Swapping side chains on a minibinder for phosphoserine phosphatase

The target is phosphoserine phosphatase from Thermus thermophilus.

Target sequence: MKLLLLDLDDTLLQDLPVSRAVLEDLGRKAGVEGFFARVKARAEALFREAPFYPWAEAIGHSALEALWARYSTPGLEALAAWAGPFRERVFREALEEAGGAPERARELAEAFFRERRRYPLYPEAEAFLAEARRRGLALALLTNGVPDLQREKLVGAGLAHHFSLVLISGEVGIGKPDPRLFRMALCAFGVAPEEAAMVGDNPQKDVRGARLAGVRAVWVDRGLRPEDPEASPDLRVGDLREVFLAEAL

Starting binder: MSEKLLRKIREYRRENPEERPLPGGTLYVLVRNRETGEERAMRFEDKREVFMEYEIVDFGSLPPDED

Predicted structure:
């Protein structure tokens, strides 16, 4: 084993739990219940109507991420202009559905934009990366999303120095599970597929993509994603501490 | 690496002699404009913009000392 391909969101850093916590806190302050679920559902419905949705879907840029992405990467100017009205509408419709005060929509959307910018690691993430380095493994990050947001997470979490290569789907124009993203990493390191392993929390993206590329698939089951019967991992673990305890990488 | 991509990488390097490879090699991509069919090779590291109208059609890597 020579190369480890790593997912970012909910593999190394906490992504969905942070979005949930911030939205539930905002909901409590707004006097409404179930605010995370309501905002997520409205964001997803409205995001599918965006003219660039096919592109966003192809790179795996999520509706929840659209609520706080800056879109500062050159080429994303149309998304940057679109984002404010989209966010206000999402929060307005979520508040209306919840029986809250829709006139607070802009306030809450702006609060989420500011307050979501936290990048806590999973507790075992740093020890895992240190162990991978001690084993002499090369590390590449394979992450779906828009470039400025994923780099914000990577830098804000203090993880950038670990990776010899950072592949962000929005810079490539294709996302996981497309095997080409995995093959680009293999190509960059000059390694065969059997000399690499993918570690990620999303069966439909990370496990499926690794299998399509002939790369060993390790599913880190954070309890945030359902099983995918069409994405059978080579190894399923409960957290990163178990990755090196099982079958040799 | 496809022979087409390799020829495009070499052409790109001749046209951009000041470009420096990555320490472990340089990842290149061949992109095609979906509407015009225009193709161009570029270093992946230099790809800082999002080109929604382009698709990646091939990729490859050259070692730092190939020059």
């Amino acid at each position: 084993m020579k190369l480890l391909l790593l997912d970012l969101d909910d593999t190394l850093l906490q992504d969905l739990p942070v979005s949930r916590a911030v939205l539930e806190d905002l909901g409590r302050k707004a006097g409404v219940e179930g605010f995370f679920a309501r905002v997520k559902a409205r964001a997803e419905a409205l995001f599918r109507e965006a003219p660039f949705y096919p592109w966003a879907e192809a790179i795996g840029h999520s509706a929840l991420e659209a609520l706080w992405a800056r879109y500062s990467t050159p080429g994303l100017e149309a998304l940057a202009a679109w984002a404010g009205p989209f966010r206000e509408r999402v929060f307005r419709e979520a508040l209306e559905e919840a029986g809250g005060a829709p006139e607070r929509a802009r306030e809450l959307a702006e609060a989420f934009f500011r307050e979501r910018r936290r990048y806590p690691l999973y507790p075992e993430a740093e020890a895992f990366l240190a162990e991978a380095r001690r084993r002499g493994l090369a590390l590449a990050l394979l992450t779906n999303g828009v470039p400025d947001l994923q780099r914000e997470k990577l830098v804000g979490a203090g993880l950038a120095h670990h990776f010899s290569l950072v592949l962000i789907s929005g810079e490539v124009g294709i996302g996981k599970p497309d095997p080409r993203l995995f093959r680009m990493a293999l190509c960059a390191f000059g390694v065969a597929p059997e000399e690499a392993a993918m570690v990620g929390d999303n069966p439909q993206k990370d496990v499926r993509g690794a299998r399509l590329a002939g790369v060993r698939a390790v599913w880190v089951d954070r309890g945030l994603r359902p099983e995918d019967p069409e994405a059978s991992p080579d190894l399923r673990v409960g957290d990163l501490r178990e990755v090196f305890l099982a079958e040799a990488l | 690496m496809s022979e087409k991509l390799l020829r495009k990488i070499r052409e790109y390097r001749r046209e951009n002699p000041e470009e420096r490879p990555l320490p472990g090699g340089t990842l290149y991509v061949l992109v095609r404009n979906r509407e015009t069919g225009e193709e161009r090779a570029m270093r992946f590291e230099d790809k800082r913009e999002v080109f929604m109208e382009y698709e990646i059609v091939d990729f490859g890597s050259l070692p730092p000392d190939e020059d």

Every structure and binding change described here is a computer prediction, not an experimental observation.

Would the binder bind better or worse after swapping V to D at position 50 and I to V at position 56?

Result: Worse, by prediction. The binder's loop residue V50 rests against target W55, L76 and P147, while its strand residue I56 meets target V172 and M184. The variant has no reliable placement, but charging one greasy contact and shortening another plausibly weakens packing. The starting binder remains the current lead.

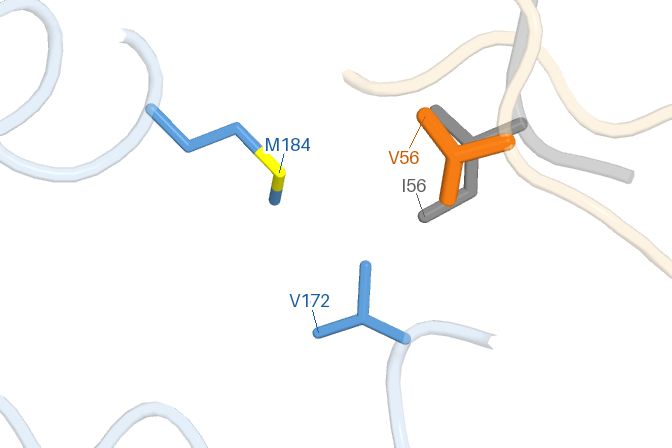
I to V at position 56 near target V172 and M184, with the old side chain gray, the new one orange and target residues blue. Here and below, any dashes link polar atoms that lie close in one sampled model; the text goes by what most predictions agree on, which may be fewer bonds.

Is binding stronger or weaker with V to L at position 50 and F to D at position 59?

Result: Much weaker, as modelled, with no dependable pose. The binder's F59 lies across R180, R183, M184 and C187 of a target helix. Aspartate might seem suited to those arginines, but probably cannot replace the ring's broad surface. The leucine may also contribute.

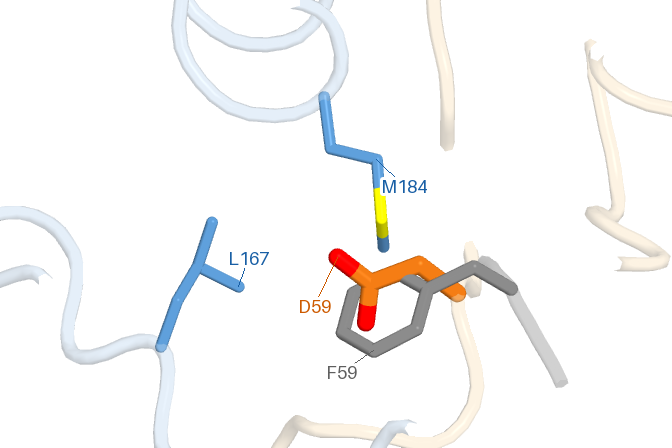
F to D at position 59 near target L167 and M184, with the old binder overlaid on the new pose.

What happens with L to M at position 27, V to Y at position 50 and I to V at position 56?

Result: Predicted binding weakens. The binder's L27, on a strand, touches target M184 and A188, so every swap here reshapes a hydrophobic contact. The new placement is uncertain, and no single swap can be blamed.

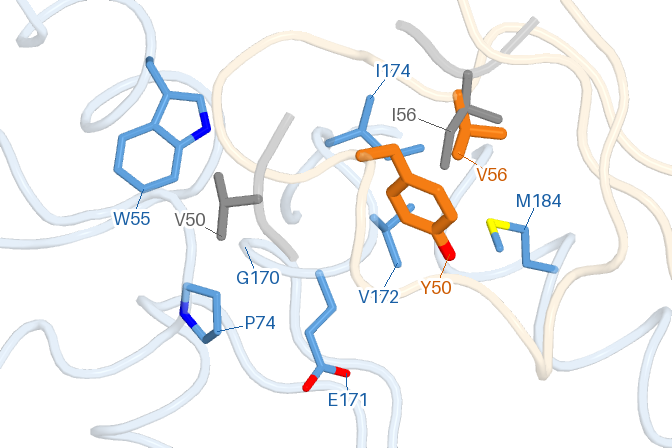
I to V at position 56 and V to Y at position 50, with target W55, P74, V172 and M184.

Would binding be better or worse after F to H at position 44, E to L at position 49 and V to W at position 50?

Result: Neither; it is expected to be similar. The binder shifts. Its H44 keeps phenylalanine's contacts with target L167 and V172 but loses M184, and position 49 trades target P74 for V172. Its W50 lies against target T73, L76 and P147 and hydrogen bonds to the backbone of G170 and E171. Losses elsewhere, including binder K47's hydrogen bond, may offset those gains. The swaps are dropped.

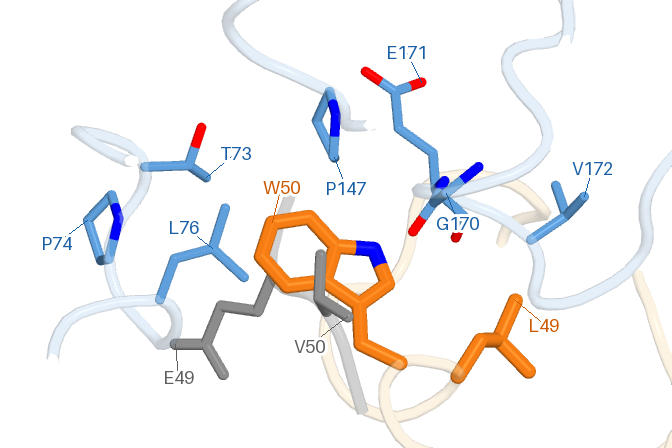
V to W at position 50 and E to L at position 49, with target T73, P147, G170, E171 and V172.

Pick the word for G to D at position 25, E to D at position 49 and M to P at position 52: stronger or weaker?

Result: Far weaker in the prediction. In the current lead, E49 touches target P74, M52 touches target W55, and G25 has no lasting partner. The variant finds no convincing pose, perhaps because losing glycine and adding proline restricts the binder's loops.

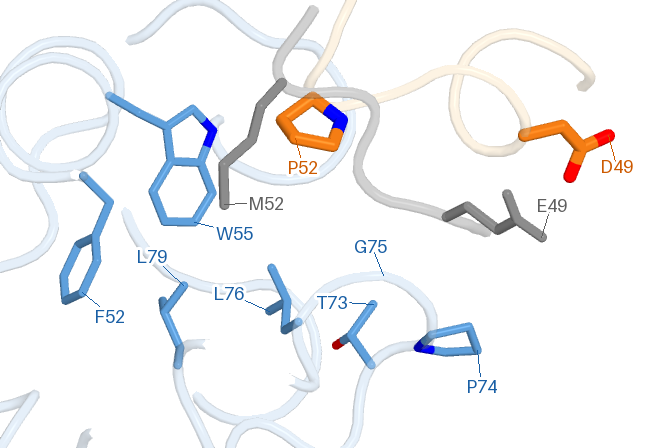
M to P at position 52 and E to D at position 49, near target W55, P74 and L76.

What happens if we go with F to K at position 59 and G to M at position 60?

Result: Computed binding falls sharply, and the pose becomes unreliable. Lysine replaces the binder's ring with a positive charge, which target R180 and R183 may repel. Methionine adds bulk where glycine only grazed target C187.

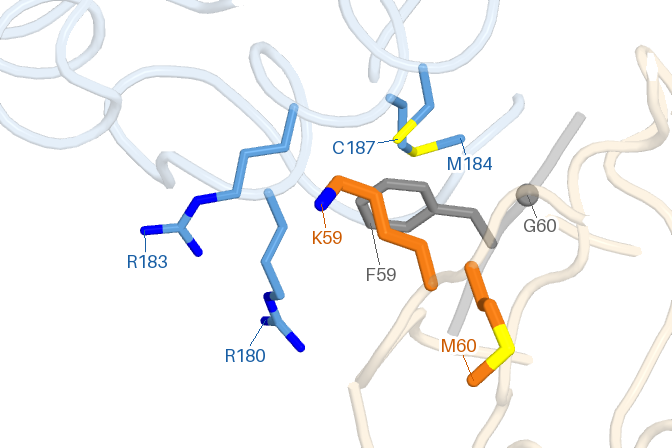
F to K at position 59 and G to M at position 60, beside target R180, R183, M184 and C187.

Does the binder fare better or worse with R to W at position 48 and F to L at position 59?

Result: Much worse, the model suggests, with no trustworthy placement. Removing binder R48 should ease repulsion from target R151, yet any benefit is outweighed. Every variant lacking F59 so far does badly, which implicates the ring, although it is never swapped alone.

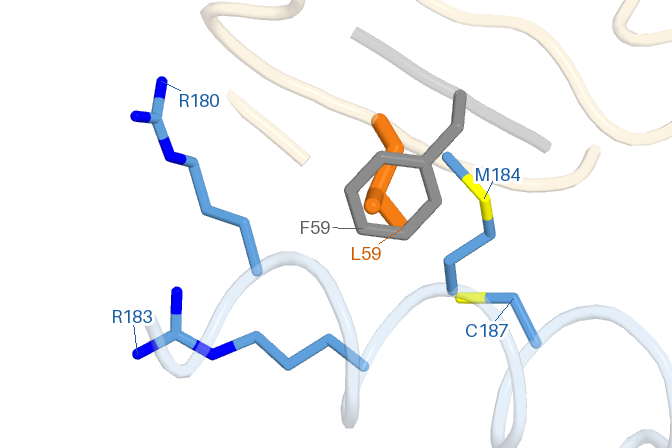
F to L at position 59, beside target R180, R183, M184 and C187.

Stronger or weaker with R to Q at position 48 and S to W at position 61?

Result: Predicted binding is far weaker. The like charge near target R151 again disappears, while the binder's small S61, against target C187, becomes very bulky. Crowding is plausible, but there is no firm pose to confirm it.

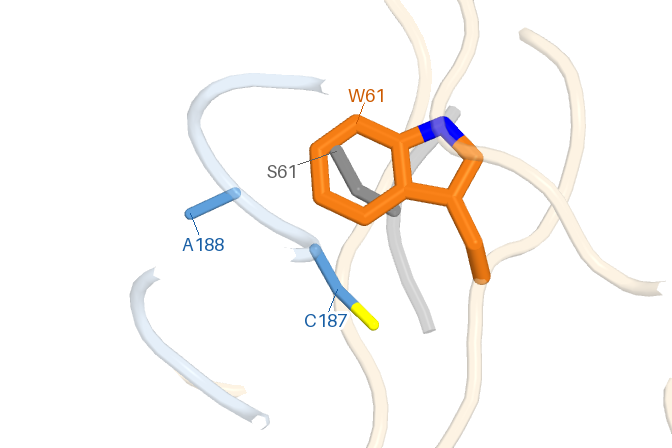
S to W at position 61, near target C187 and A188.

What happens with F to L at position 44 and M to L at position 52?

Result: Little; modelled binding is roughly unchanged. The binder's L44 holds target L167 and M184 but loses V172, while its L52 keeps target W55 and adds target F52. Both swaps preserve greasy character, which may explain the tolerance. Neither is kept.

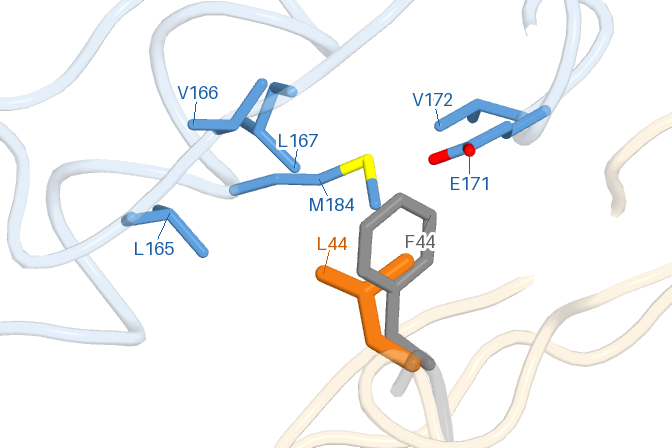
F to L at position 44, among target L167, V172 and M184.

Would binding be better or worse after L to F at position 27 and F to Y at position 44?

Result: Neither, by prediction. Both binder positions retain their partners, while F27 adds target C187 and Y44 hydrogen bonds to target E171. The extra contacts bring no clear benefit, so the current lead stays.

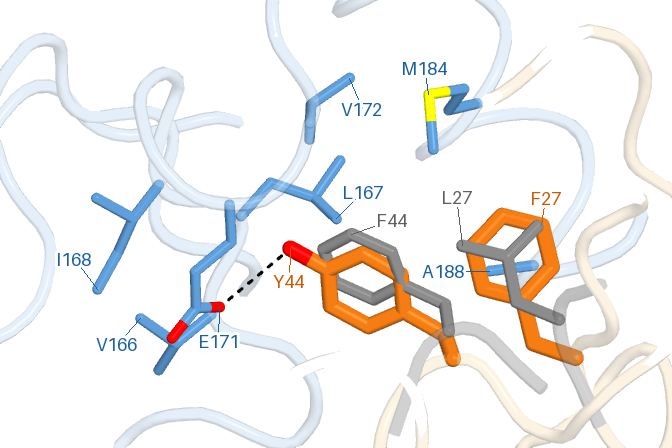
F to Y at position 44 and L to F at position 27, with target L167, E171, M184 and A188.

Stronger or weaker with E to R at position 19 and K to Y at position 47?

Result: Much stronger, as computed, and this variant becomes the current lead. Binder position 19, in a loop, has no steady partner before or after. In the binder's helix, K47 hydrogen bonds to the backbone of target E171, whereas Y47 merely brushes E171 and V172. Binder M52 also loses target W55. These contacts do not explain the gain.

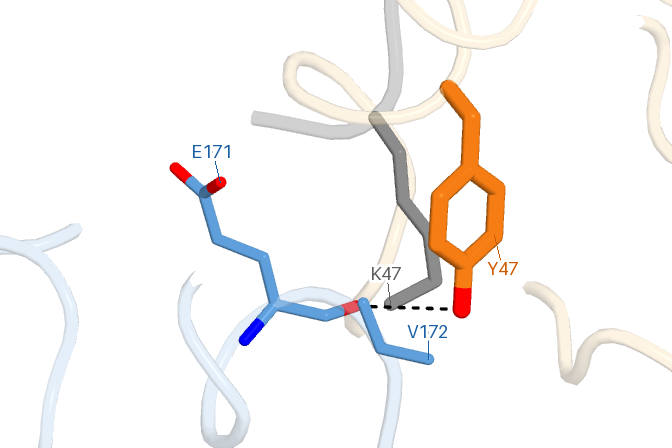
K to Y at position 47, near target E171 and V172.

What happens if we add N to Q at position 16 and L to Y at position 22?

Result: Binding is predicted to weaken. Neither loop position engages the target before or after, and although binder R48 now presses against target R151, the cause is unclear. Both swaps are dropped.

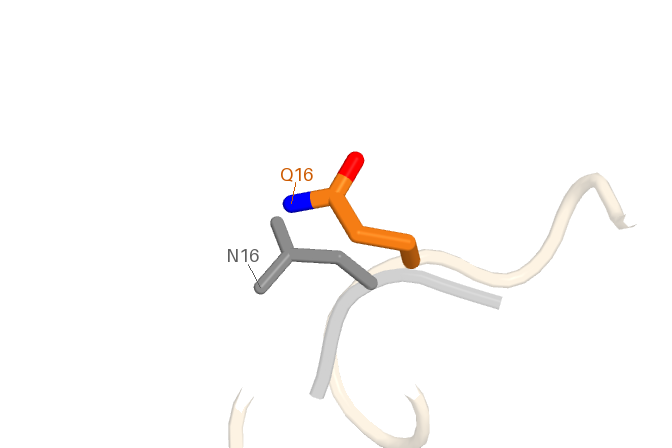
N to Q at position 16, with no target residue close enough to draw.

Would the binder do better or worse with L to Y at position 22 and P to E at position 64?

Result: Slightly better in the model, and both swaps carry forward. This time binder Y22 reaches target C187, while position 64 stays unengaged. Binder G25 gains a backbone hydrogen bond with target A188, and binder R20 forms a salt bridge with target E195, though near the positive K2. Closer engagement of this loop may account for the small gain.

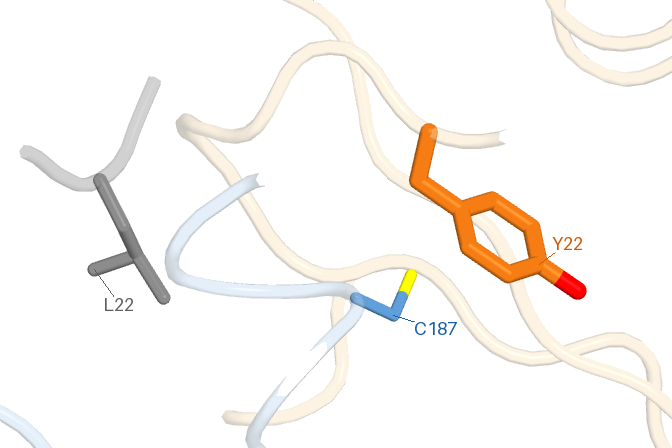
L to Y at position 22 beside target C187, with the old binder overlaid on the new pose.

Pick the word for R to P at position 20 and F to Y at position 44: stronger or weaker?

Result: Neither; predicted binding is about equal. The binder's P20 gives up arginine's contact with target V191 and its salt bridge, but also escapes the like charge of target K2, so the effects may cancel. Its Y44 keeps phenylalanine's partners. The current lead stands.

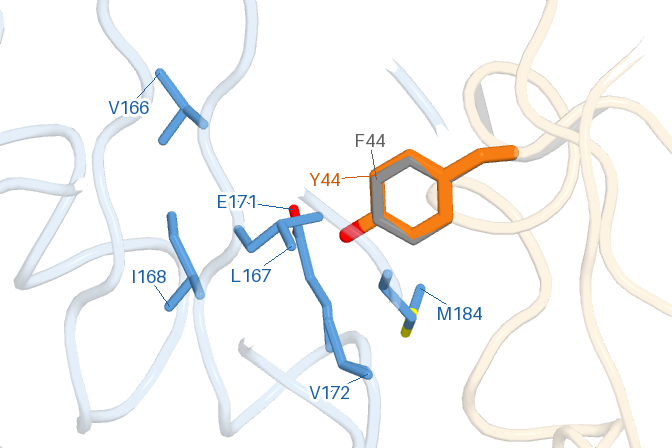
F to Y at position 44, among target L167, E171, V172 and M184.

What happens with R to P at position 20, A to W at position 41 and G to V at position 60?

Result: Computed binding improves, and all three swaps join the current lead. Here binder P20 settles against the target loop of G190, V191 and A192, replacing mixed charge interactions with a compact nonpolar contact. Binder position 41 still lacks a steady partner, and position 60 still only skims target C187. Proline's fit may help, but the previous variant suggests it depends on the accompanying swaps.

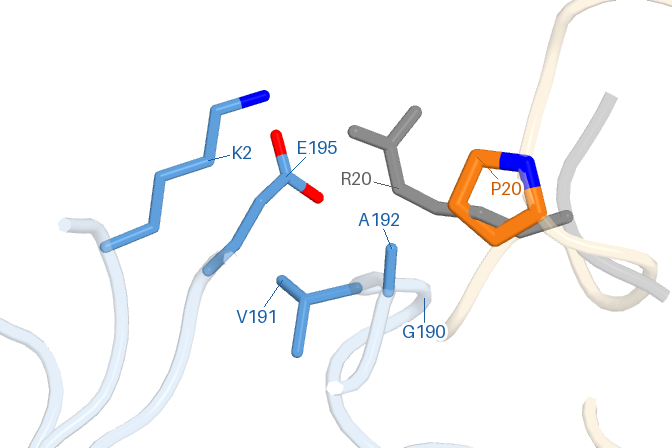
R to P at position 20, with target K2, G190, V191, A192 and E195.

Better or worse after R to K at position 13, Y to L at position 22 and E to A at position 53?

Result: Far worse, by prediction, with no settled pose. Of these binder residues, only Y22 has a steady target contact, with C187. Its loss is a reasonable suspect, though the other swaps could act indirectly.

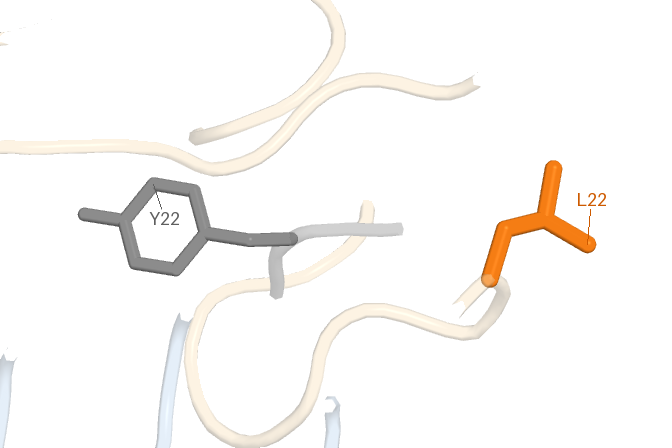
Y to L at position 22, with the old binder overlaid on the new pose and no target residue near enough to draw.

Stronger or weaker with Y to Q at position 22, F to N at position 51 and S to M at position 61?

Result: Much weaker, as modelled. In the current lead, loop residue F51 covers target T73, P147, G170 and E171, and S61 hydrogen bonds to the backbone of target C187. The variant cannot be placed reliably, but losing both rings and serine's hydroxyl plausibly undermines separate parts of the interface.

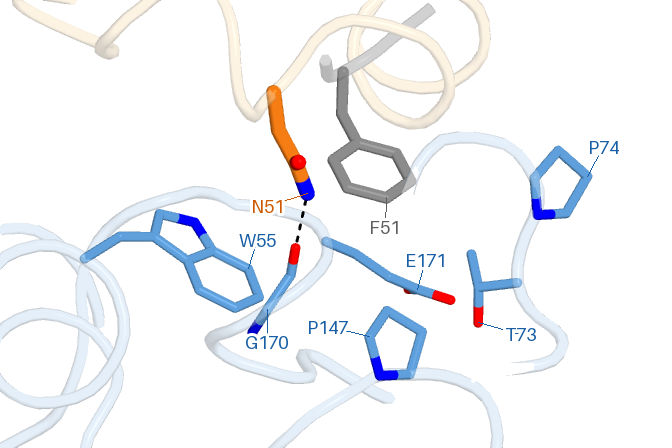
F to N at position 51, near target T73, P147, G170 and E171.

What happens with Y to E at position 22 and F to R at position 51?

Result: Predicted binding drops steeply, even with S61 intact. Binder E22 leaves target C187 and only grazes G190. Binder R51 hydrogen bonds to the backbone of target P74 and retains E171, but loses T73, P147 and G170. The backbone bond between binder G25 and target A188 also goes. Charged chains seem poor substitutes for this pair of rings.

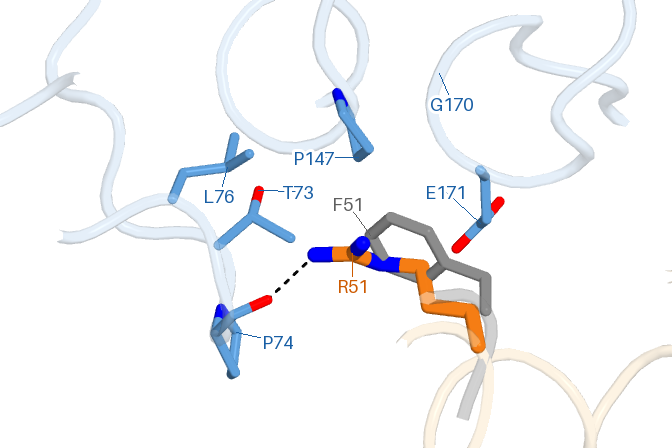
F to R at position 51, with target T73, P74, P147 and E171.

Would binding be better or worse after Y to Q at position 22 and F to H at position 51?

Result: Much worse, the model predicts. Binder Q22 only brushes target C187 and G190, and binder G25 again loses its backbone bond. Binder H51 touches target E171 and hydrogen bonds to the backbone of G170, but gives up T73 and P147. A new hydrogen bond apparently cannot make up for these losses.

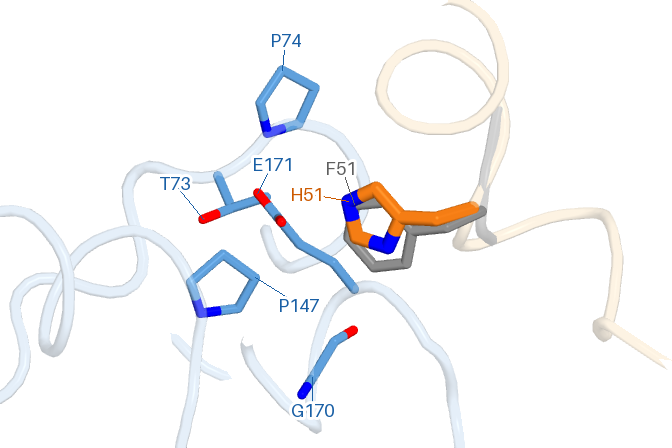
F to H at position 51, with target T73, P147, G170 and E171.

The best design overall is the current lead, predicted to bind far better than the start. It carries E to R at position 19, R to P at position 20, L to Y at position 22, A to W at position 41, K to Y at position 47, G to V at position 60 and P to E at position 64.

Final binder: MSEKLLRKIREYRRENPERPPYPGGTLYVLVRNRETGEERWMRFEDYREVFMEYEIVDFVSLPEDED

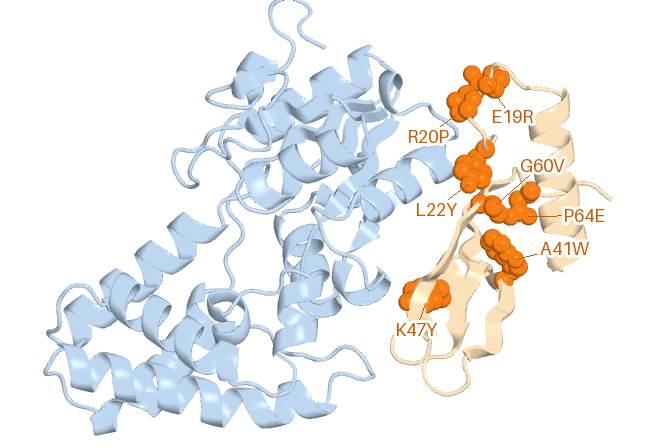
The final complex, with the target pale blue, the binder pale orange and side chains that differ from the start as orange spheres.

The predictions favor a binder that lays aromatic rings on this target: F59 against target R183, M184 and C187, F51 against target T73, P147, G170 and E171, and Y22 against target C187. Hydrophobic support comes from binder L27 near target A188, I56 on target V172, and F44 on target L167, V172 and M184. Position 44 also tolerates tyrosine, leucine or histidine in the combinations tried. Small binder residues G25 and S61 hydrogen bond to the target's backbone, and P20 can fit the target loop around V191.

The predictions also favor keeping binder R19 and Y47 together, though contacts do not reveal why. They disfavor variants that replace F59, put polar or charged side chains in place of both Y22 and F51, or enlarge G25 or S61. Because those swaps always come with others, each warning is an inference.